# A nanobody against a spirochete anti-sigma factor antagonist

The target is an anti-sigma factor antagonist from an unclassified member of the Spirochaetota, or possibly one domain of it.

Target sequence: MEKITIQKAKNLIEIHINGNLNIHSIDLLENKFRDVLSESGLTNTIIVNCEKLDSIDSSGLGMLISLSKQTEKKEIDFYLYGLSRKISALFDISNLDKYFKIISEEEYRSLKE

The binder is a 122-residue nanobody, numbered sequentially rather than by an antibody scheme.

Starting sequence: QVQLQESGGGLVQAGGSLRLSCAASGNTFGLSNKGWYRQAPGKEREFVAGIYSNGNTDYADSVKGRFTISRDNAKNTVYLQMNSLKPEDTAVYYCAVEQRPRSGIIRPKMYWGQGTQVTVSS

Structure prediction before any mutation:
């Protein structure tokens, strides 16, 4: 299973992070993200799907913050979806639950329609 | 709902200049300009230049230094100044805007103009 996979739909891109996001995998995510942002200019929504994200460390959190800031500059909505209970607790402790727009399953489905 | 009218295209010799305009009308509340795109015969539509709400701009590599995007918010109009035109710039030029819904987690709606032809002869 690939660590980072991309699904594209017209103006929306979904990025799946599978397994661990740490010092050993953040470069792959950044490279994939850079490729996504360099295309066409039509993207207005990015969803980072974390349903298969098993663990994340401070490097991974820092990478997500960096990506969010890049999308803000281009006026692209940036959403996180599917955080496990364990990782949600980590976000709460770090106050990152207030920094990121973390969406519900209902909101996720609405964006994908 | 939202209507976009491009103008300013035409036939010009290589090295010349053109200025494109895109005026928005209709229900224009909440519009965010996305910028200009172009499509040459037999090719896919491509990004040319964009302008964001904060005034920052972005350009395709092929037009950097030659094209300048600007806007007049009072007129709901976006402009593309095209200098040092090349035959490779020949295309139909489209403007695009994005309208964000009032509330909720919903994708913004895109609107396109009908296009204006730019032809650069050698």
């Amino acid at each position: 299973m690939e660590k980072i996979t991309i699904q594209k739909a017209k103006n929306l891109i979904e990025i799946h992070i599978n397994g661990n996001l740490n010092i050993h995998s953040i470069d792959l995510l950044e490279n994939k993200f850079r490729d996504v942002l360099s295309e066409s200019g039509l993207t207005n929504t990015i969803i980072v799907n974390c349903e298969k994200l098993d663990s994340i460390d401070s490097s991974g959190l820092g990478m997500l913050i960096s990506l969010s800031k890049q999308t803000e500059k281009k006026e692209i909505d940036f959403y996180l979806y599917g955080l496990s209970r364990k990782i949600s607790a980590l976000f709460d402790i770090s106050n990152l639950d207030k920094y990121f727009k973390i969406i519900s399953e209902e909101e996720y489905r609405s964006l994908k329609e | 709902q939202v209507q976009l009218q491009e103008s300013g295209g035409g036939l010009v010799q290589a090295g010349g200049s053109l200025r494109l305009s895109c005026a928005a009308s209709g229900n224009t509340f909440g519009l965010s300009n996305k910028g200009w795109y172009r499509q040459a015969p037999g090719k896919e539509r491509e990004f040319v230049a964009g302008i964001y709400s904060n005034g920052n701009t972005d350009y395709a590599d092929s037009v950097k230094g030659r094209f300048t995007i600007s806007r007049d918010n009072a007129k709901n109009t976006v402009y593309l100044q095209m200098n040092s035109l090349k035959p490779e710039d020949t295309a139909v030029y489209y403007c695009a805007v994005e309208q964000r819904p009032r509330s909720g987690i919903i994708r913004p709606k895109m609107y396109w103009g009908q296009g204006t032809q730019v032809t650069v002869s050698s």

The site spans loops, strands and helices. The nanobody's framework meets target G41 and L42, CDR2 meets target K74 and E75, and CDR3 runs past target N44 and D77 to Y79, E107 and L111.

All structures and changes in binding here are predictions, not measurements. Each trial mutates the best design so far, called the template.

## CDR2 and the span of CDR3

Trial 1 makes Y52I in CDR2, where the tyrosine packs against target K74. Once it is introduced, the nanobody is predicted to bind more weakly. No reliable pose emerges, perhaps because isoleucine lacks a flat ring to lay along the lysine.

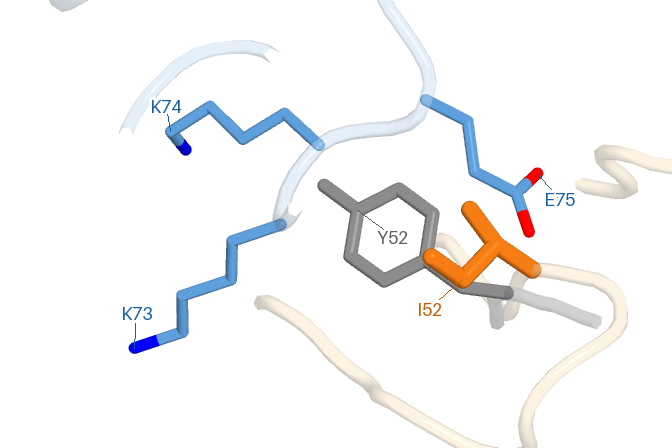
Y52I overlaid on the earlier pose near target K73, K74 and E75, with the old side chain gray, the new one orange and target residues blue. Only one of the repeated predictions is pictured each time, with dashes for its possible hydrogen bonds; a bond that most other predictions lack is treated as absent in the text.

Trial 2 makes E98V+I105V in CDR3. E98 hydrogen-bonds to target N44, while I105 packs against target Y79, E107 and L111. The call for this pair is that predicted binding is sharply up, and it becomes the template. V98 packs against target N44, and V105 keeps its predecessor's partners while adding a backbone hydrogen bond to target S110. Removing a charge from the interface may help, but neither mutation is tested alone.

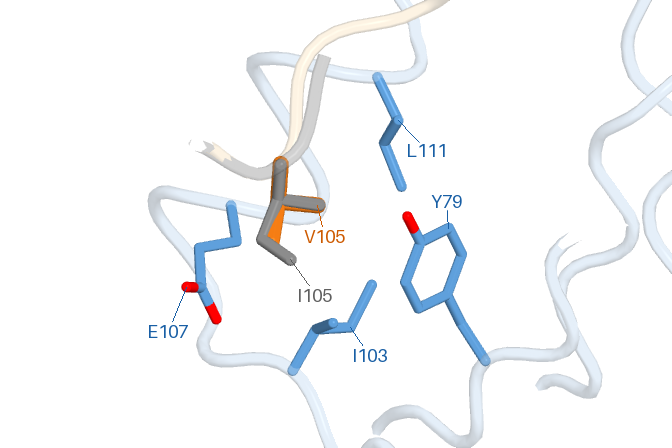
I105V beside target Y79, I103, E107 and L111.

Trial 3 makes R100Y+V105T. R100 forms a salt bridge with target D77 and a hydrogen bond to the target E75 backbone, and V105 occupies the patch around target Y79. Applied to the template, the pair is predicted to be highly detrimental. The pose becomes uncertain. Losing the positive charge or putting a hydroxyl in a largely nonpolar patch could each be responsible.

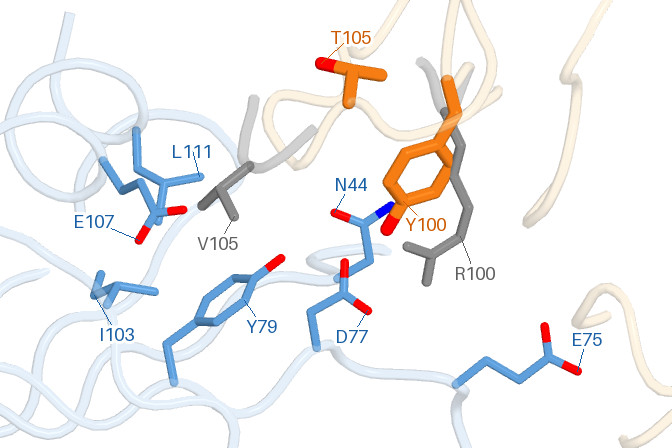
R100Y+V105T overlaid on the earlier pose near target E75, D77, Y79 and L111.

Trial 4 makes V98Q+I106S. V98 packs against target N44, and I106 only grazes target S110 and L111. With these in place, the modelled binding weakens. Q98 still packs against target N44, but framework residues Y37 and F47 lose contacts with target L42, suggesting that the nanobody sits differently.

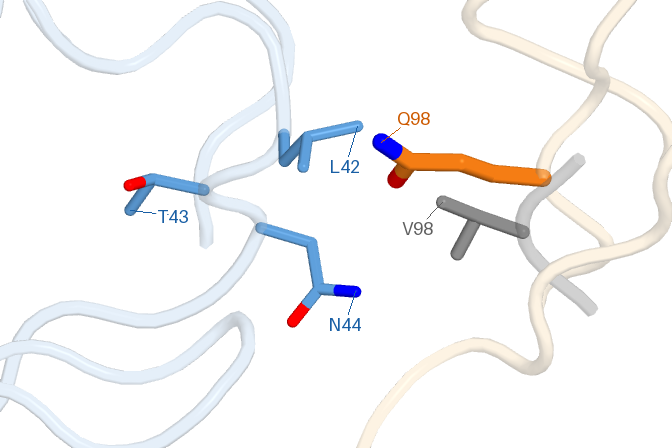
V98Q beside target L42, T43 and N44.

Trial 5 makes V98Q alone, again replacing the valine against target N44. Here predicted binding is far down. Q98 hydrogen-bonds to the target L42 backbone, while CDR3 loses backbone hydrogen bonds to target N11 and S110. This spot seems to prefer a compact nonpolar residue to a long polar one, and I106S may have cushioned the loss in trial 4.

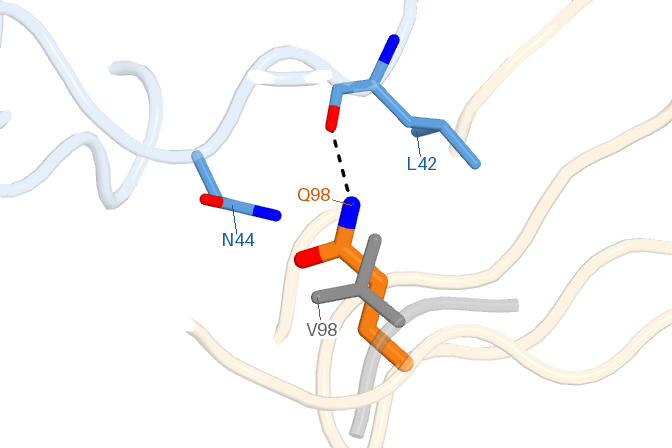
V98Q beside target L42 and N44.

## CDR1 and the center of the site

Trial 6 makes N33E+R100D+V105I+P108F. N33 lightly touches target L42, N44, K74 and E75, while R100 pairs with target D77 and V105 lies against target Y79. P108 packs on target N44 and hydrogen-bonds through its backbone to target N11. The set is predicted to harm binding severely, leaving no dependable pose. Two new carboxylates near target E75 and D77 are plausible causes, though the four effects cannot be separated.

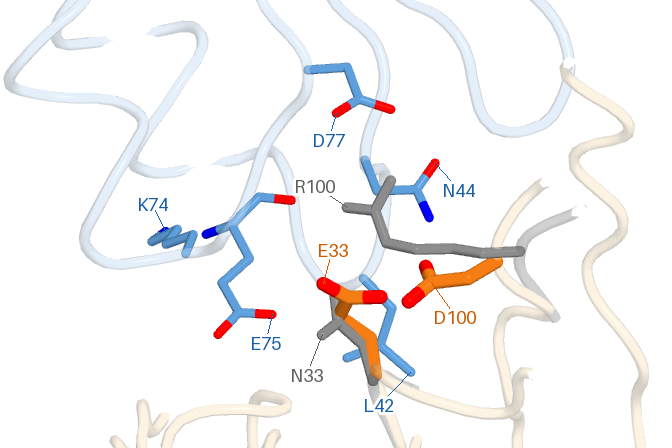
N33E and R100D overlaid on the earlier pose near target N44, K74, E75 and D77.

Trial 7 makes N33D, altering only that lightly contacting asparagine. The nanobody becomes a much weaker binder in the prediction, with no trustworthy pose. Aspartate is nearly the same size, so charge is the likely problem, possibly through repulsion from target E75.

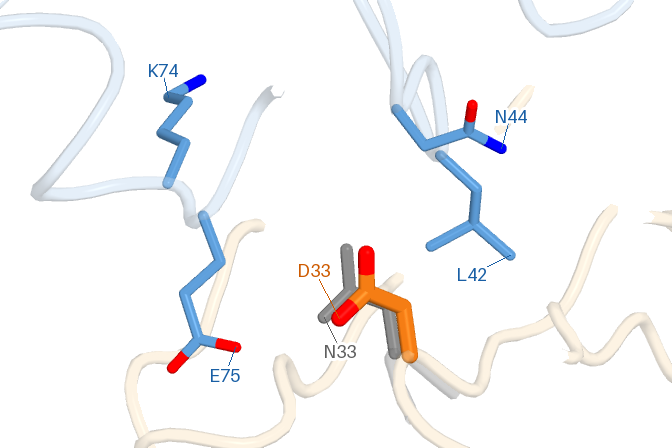
N33D beside target L42, N44, K74 and E75.

Trial 8 makes K34L+D58Y+R100Y+K109G. K34 and K109 brush target L42 and N11, respectively, while D58 and R100 form salt bridges with target K74 and D77. The computed call is that binding is steeply down. The complex cannot be placed confidently. Both salt bridges and three positive charges are removed together, so no single mutation can be blamed.

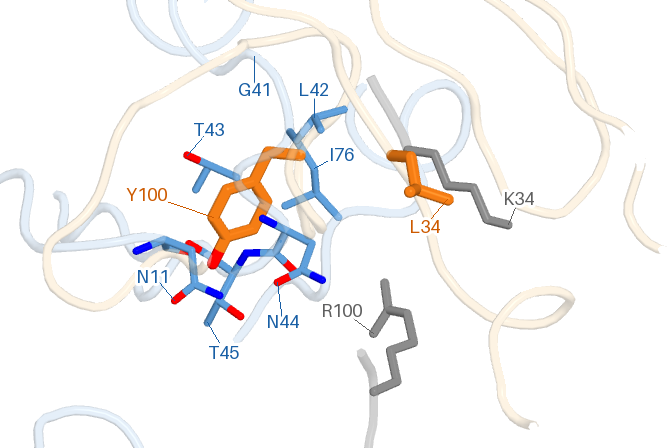
R100Y and K34L overlaid on the earlier pose near target G41, L42, N44 and I76.

Trial 9 makes G35D, at a glycine that just reaches target L42. This mutation is predicted to be strongly detrimental, and no convincing pose results. A carboxylate probably has neither room nor a polar partner beside the leucine.

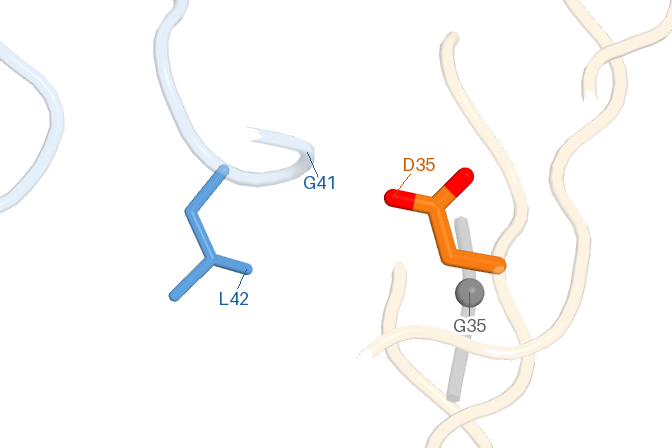
G35D beside target G41 and L42.

## CDR2 along target L42 and K73 to E75

Trial 10 makes S53T+V105L. S53 hydrogen-bonds to target E75, and V105 contacts target Y79, E107, S110 and L111. Once both are introduced, the nanobody is expected to be a weaker binder. T53 keeps its hydrogen bond, but L105 packs only against target E107. Leucine branches farther from the backbone than valine or isoleucine, and may fit this patch less well.

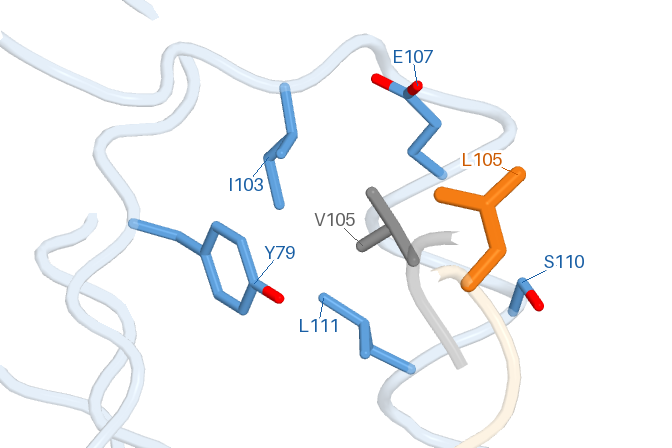
V105L beside target Y79, I103, E107, S110 and L111.

Trial 11 makes G50P, at another glycine in marginal contact with target L42. Predicted binding is down. The proline makes no more contact than the glycine, while binder Y52, N54 and N56 each lose a hydrogen bond. Its rigid ring may distort the start of CDR2.

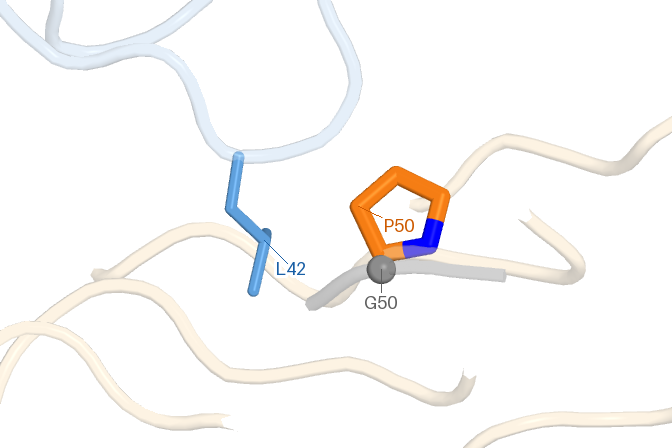
G50P beside target L42.

Trial 12 makes G35S+Y52D+S53T+N56Q. G35 borders target L42, Y52 packs against target K74, and S53 hydrogen-bonds to target E75. Y52 and N56 also bond to the backbone at target G41 and K73, respectively. The combination is predicted to be very damaging, and its pose is unresolved. Loss of the ring would fit trial 1, although the other mutations may contribute.

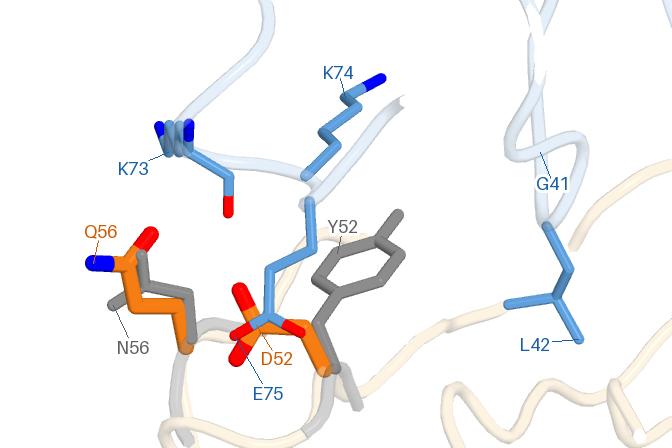
Y52D and N56Q overlaid on the earlier pose near target G41, K73, K74 and E75.

Trial 13 makes N54E+I106T. N54 hydrogen-bonds to target E75 and the target K73 backbone, while I106 skims target S110 and L111. With this pair, the modelled interaction becomes weaker. E54 keeps a backbone hydrogen bond to target E75 but brings two negative charges close together, a likely penalty. T106 remains peripheral.

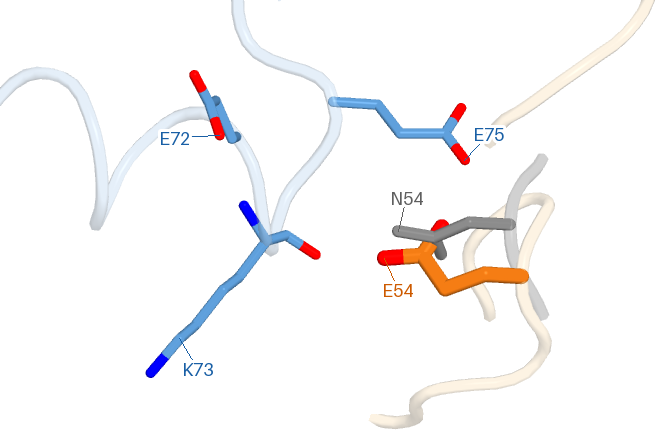
N54E beside target E72, K73 and E75.

Trial 14 makes N56D, replacing the asparagine that hydrogen-bonds to the target K73 backbone. The call is that predicted binding is up, and the mutation is carried forward. D56 packs against target K74, and neighboring hydrogen bonds rearrange, with binder N33 now reaching the target K74 backbone. Unlike position 54, this position seems to offer an acid a positive neighbor, although no salt bridge appears in this model.

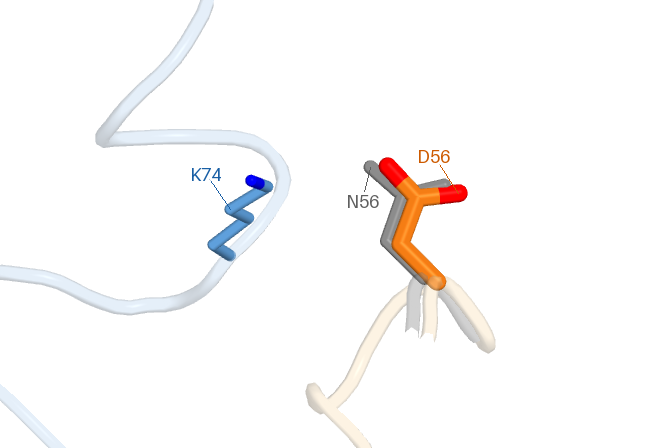
N56D beside target K74, with the old binder overlaid on the new pose.

Trial 15 makes G50S+Y52H. G50 lies at the edge of target L42, and Y52 rests against target K74. Applied together, they are predicted to be detrimental. H52 still packs against the lysine, but binder S53 and N54 lose contacts with target K73. The smaller ring or the added side chain at 50 may shift the loop.

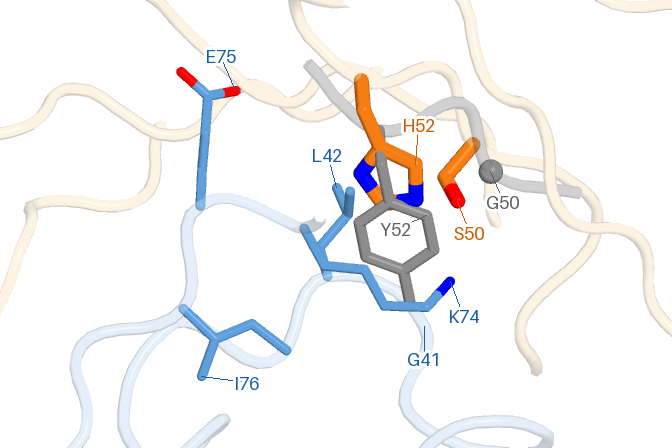
G50S+Y52H beside target G41, L42, K74, E75 and I76.

## The two flanks of the interface

Trial 16 makes D58Y+V105I+I106S+P108R. In the current template, D58 has no salt bridge and only grazes target L37 and S38. V105 packs against target Y79, I103, E107 and L111, I106 sits loosely nearby, and P108 packs on target N44. Once these are introduced, the nanobody is predicted to bind more tightly, and this becomes the template.

Y58 packs against target S38 and G41 and hydrogen-bonds to the latter's backbone. R108 forms a salt bridge with target D77, as does D56 with target K74. I105 keeps the valine's partners, and S106 makes little contact. The new contacts at 58 and 108 plausibly explain the gain, but neither is isolated.

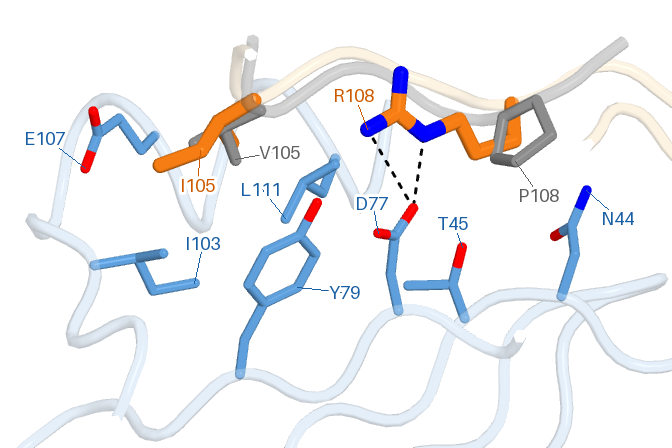
V105I and P108R beside target N44, D77, Y79, I103, E107 and L111.

Trial 17 makes Y52V+S106D. Y52 now packs against target L37 and K74 and hydrogen-bonds to the target L37 backbone, while S106 hardly reaches target L111. Predicted binding is far down, with no credible pose. Valine probably cannot span the tyrosine's two partners, and the added acid may also be unfavorable.

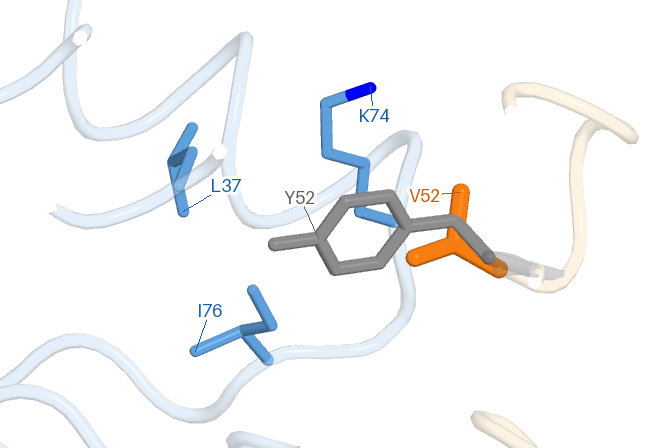
Y52V overlaid on the earlier pose near target L37, K74 and I76.

## The whole interface

The best design comes from trial 16 and carries N56D+D58Y+E98V+I106S+P108R, with position 105 back to isoleucine. It is predicted to bind far better than the starting nanobody, and its interface is modelled with confidence.

Final sequence: QVQLQESGGGLVQAGGSLRLSCAASGNTFGLSNKGWYRQAPGKEREFVAGIYSNGDTYYADSVKGRFTISRDNAKNTVYLQMNSLKPEDTAVYYCAVVQRPRSGISRRKMYWGQGTQVTVSS

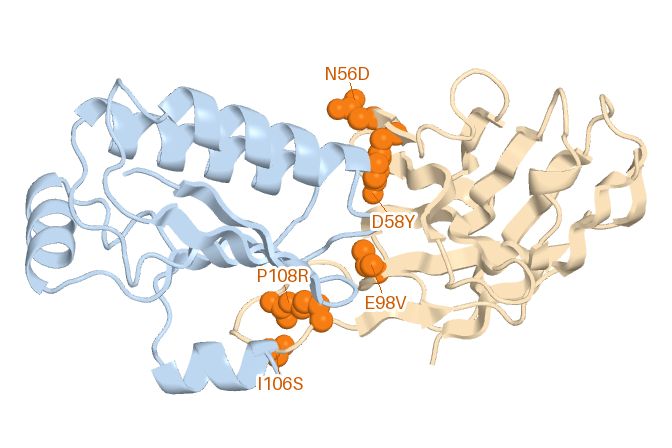
The final complex, with the target pale blue, the binder pale orange and side chains that differ from the start as orange spheres.

Around target L37 to N44, the predictions favor close packing: binder Y37, F47, Y52 and Y58, with a compact valine at 98. Y52 also covers target K74, and every variant replacing it fares worse. At the other flank, valine or isoleucine at binder position 105 suits the patch around target Y79 and L111.

The predictions also favor matching charges locally, with binder D56 beside target K74, and binder R100 and R108 facing target E75 and D77. Binder positions 33, 53 and 54 appear best kept neutral and polar near target E75.

They disfavor aspartate at binder position 33 or 35, proline at 50 and glutamine at 98, each tested alone. Evidence from combined mutations also argues against an acid at 54, leucine or threonine at 105, and replacing R100.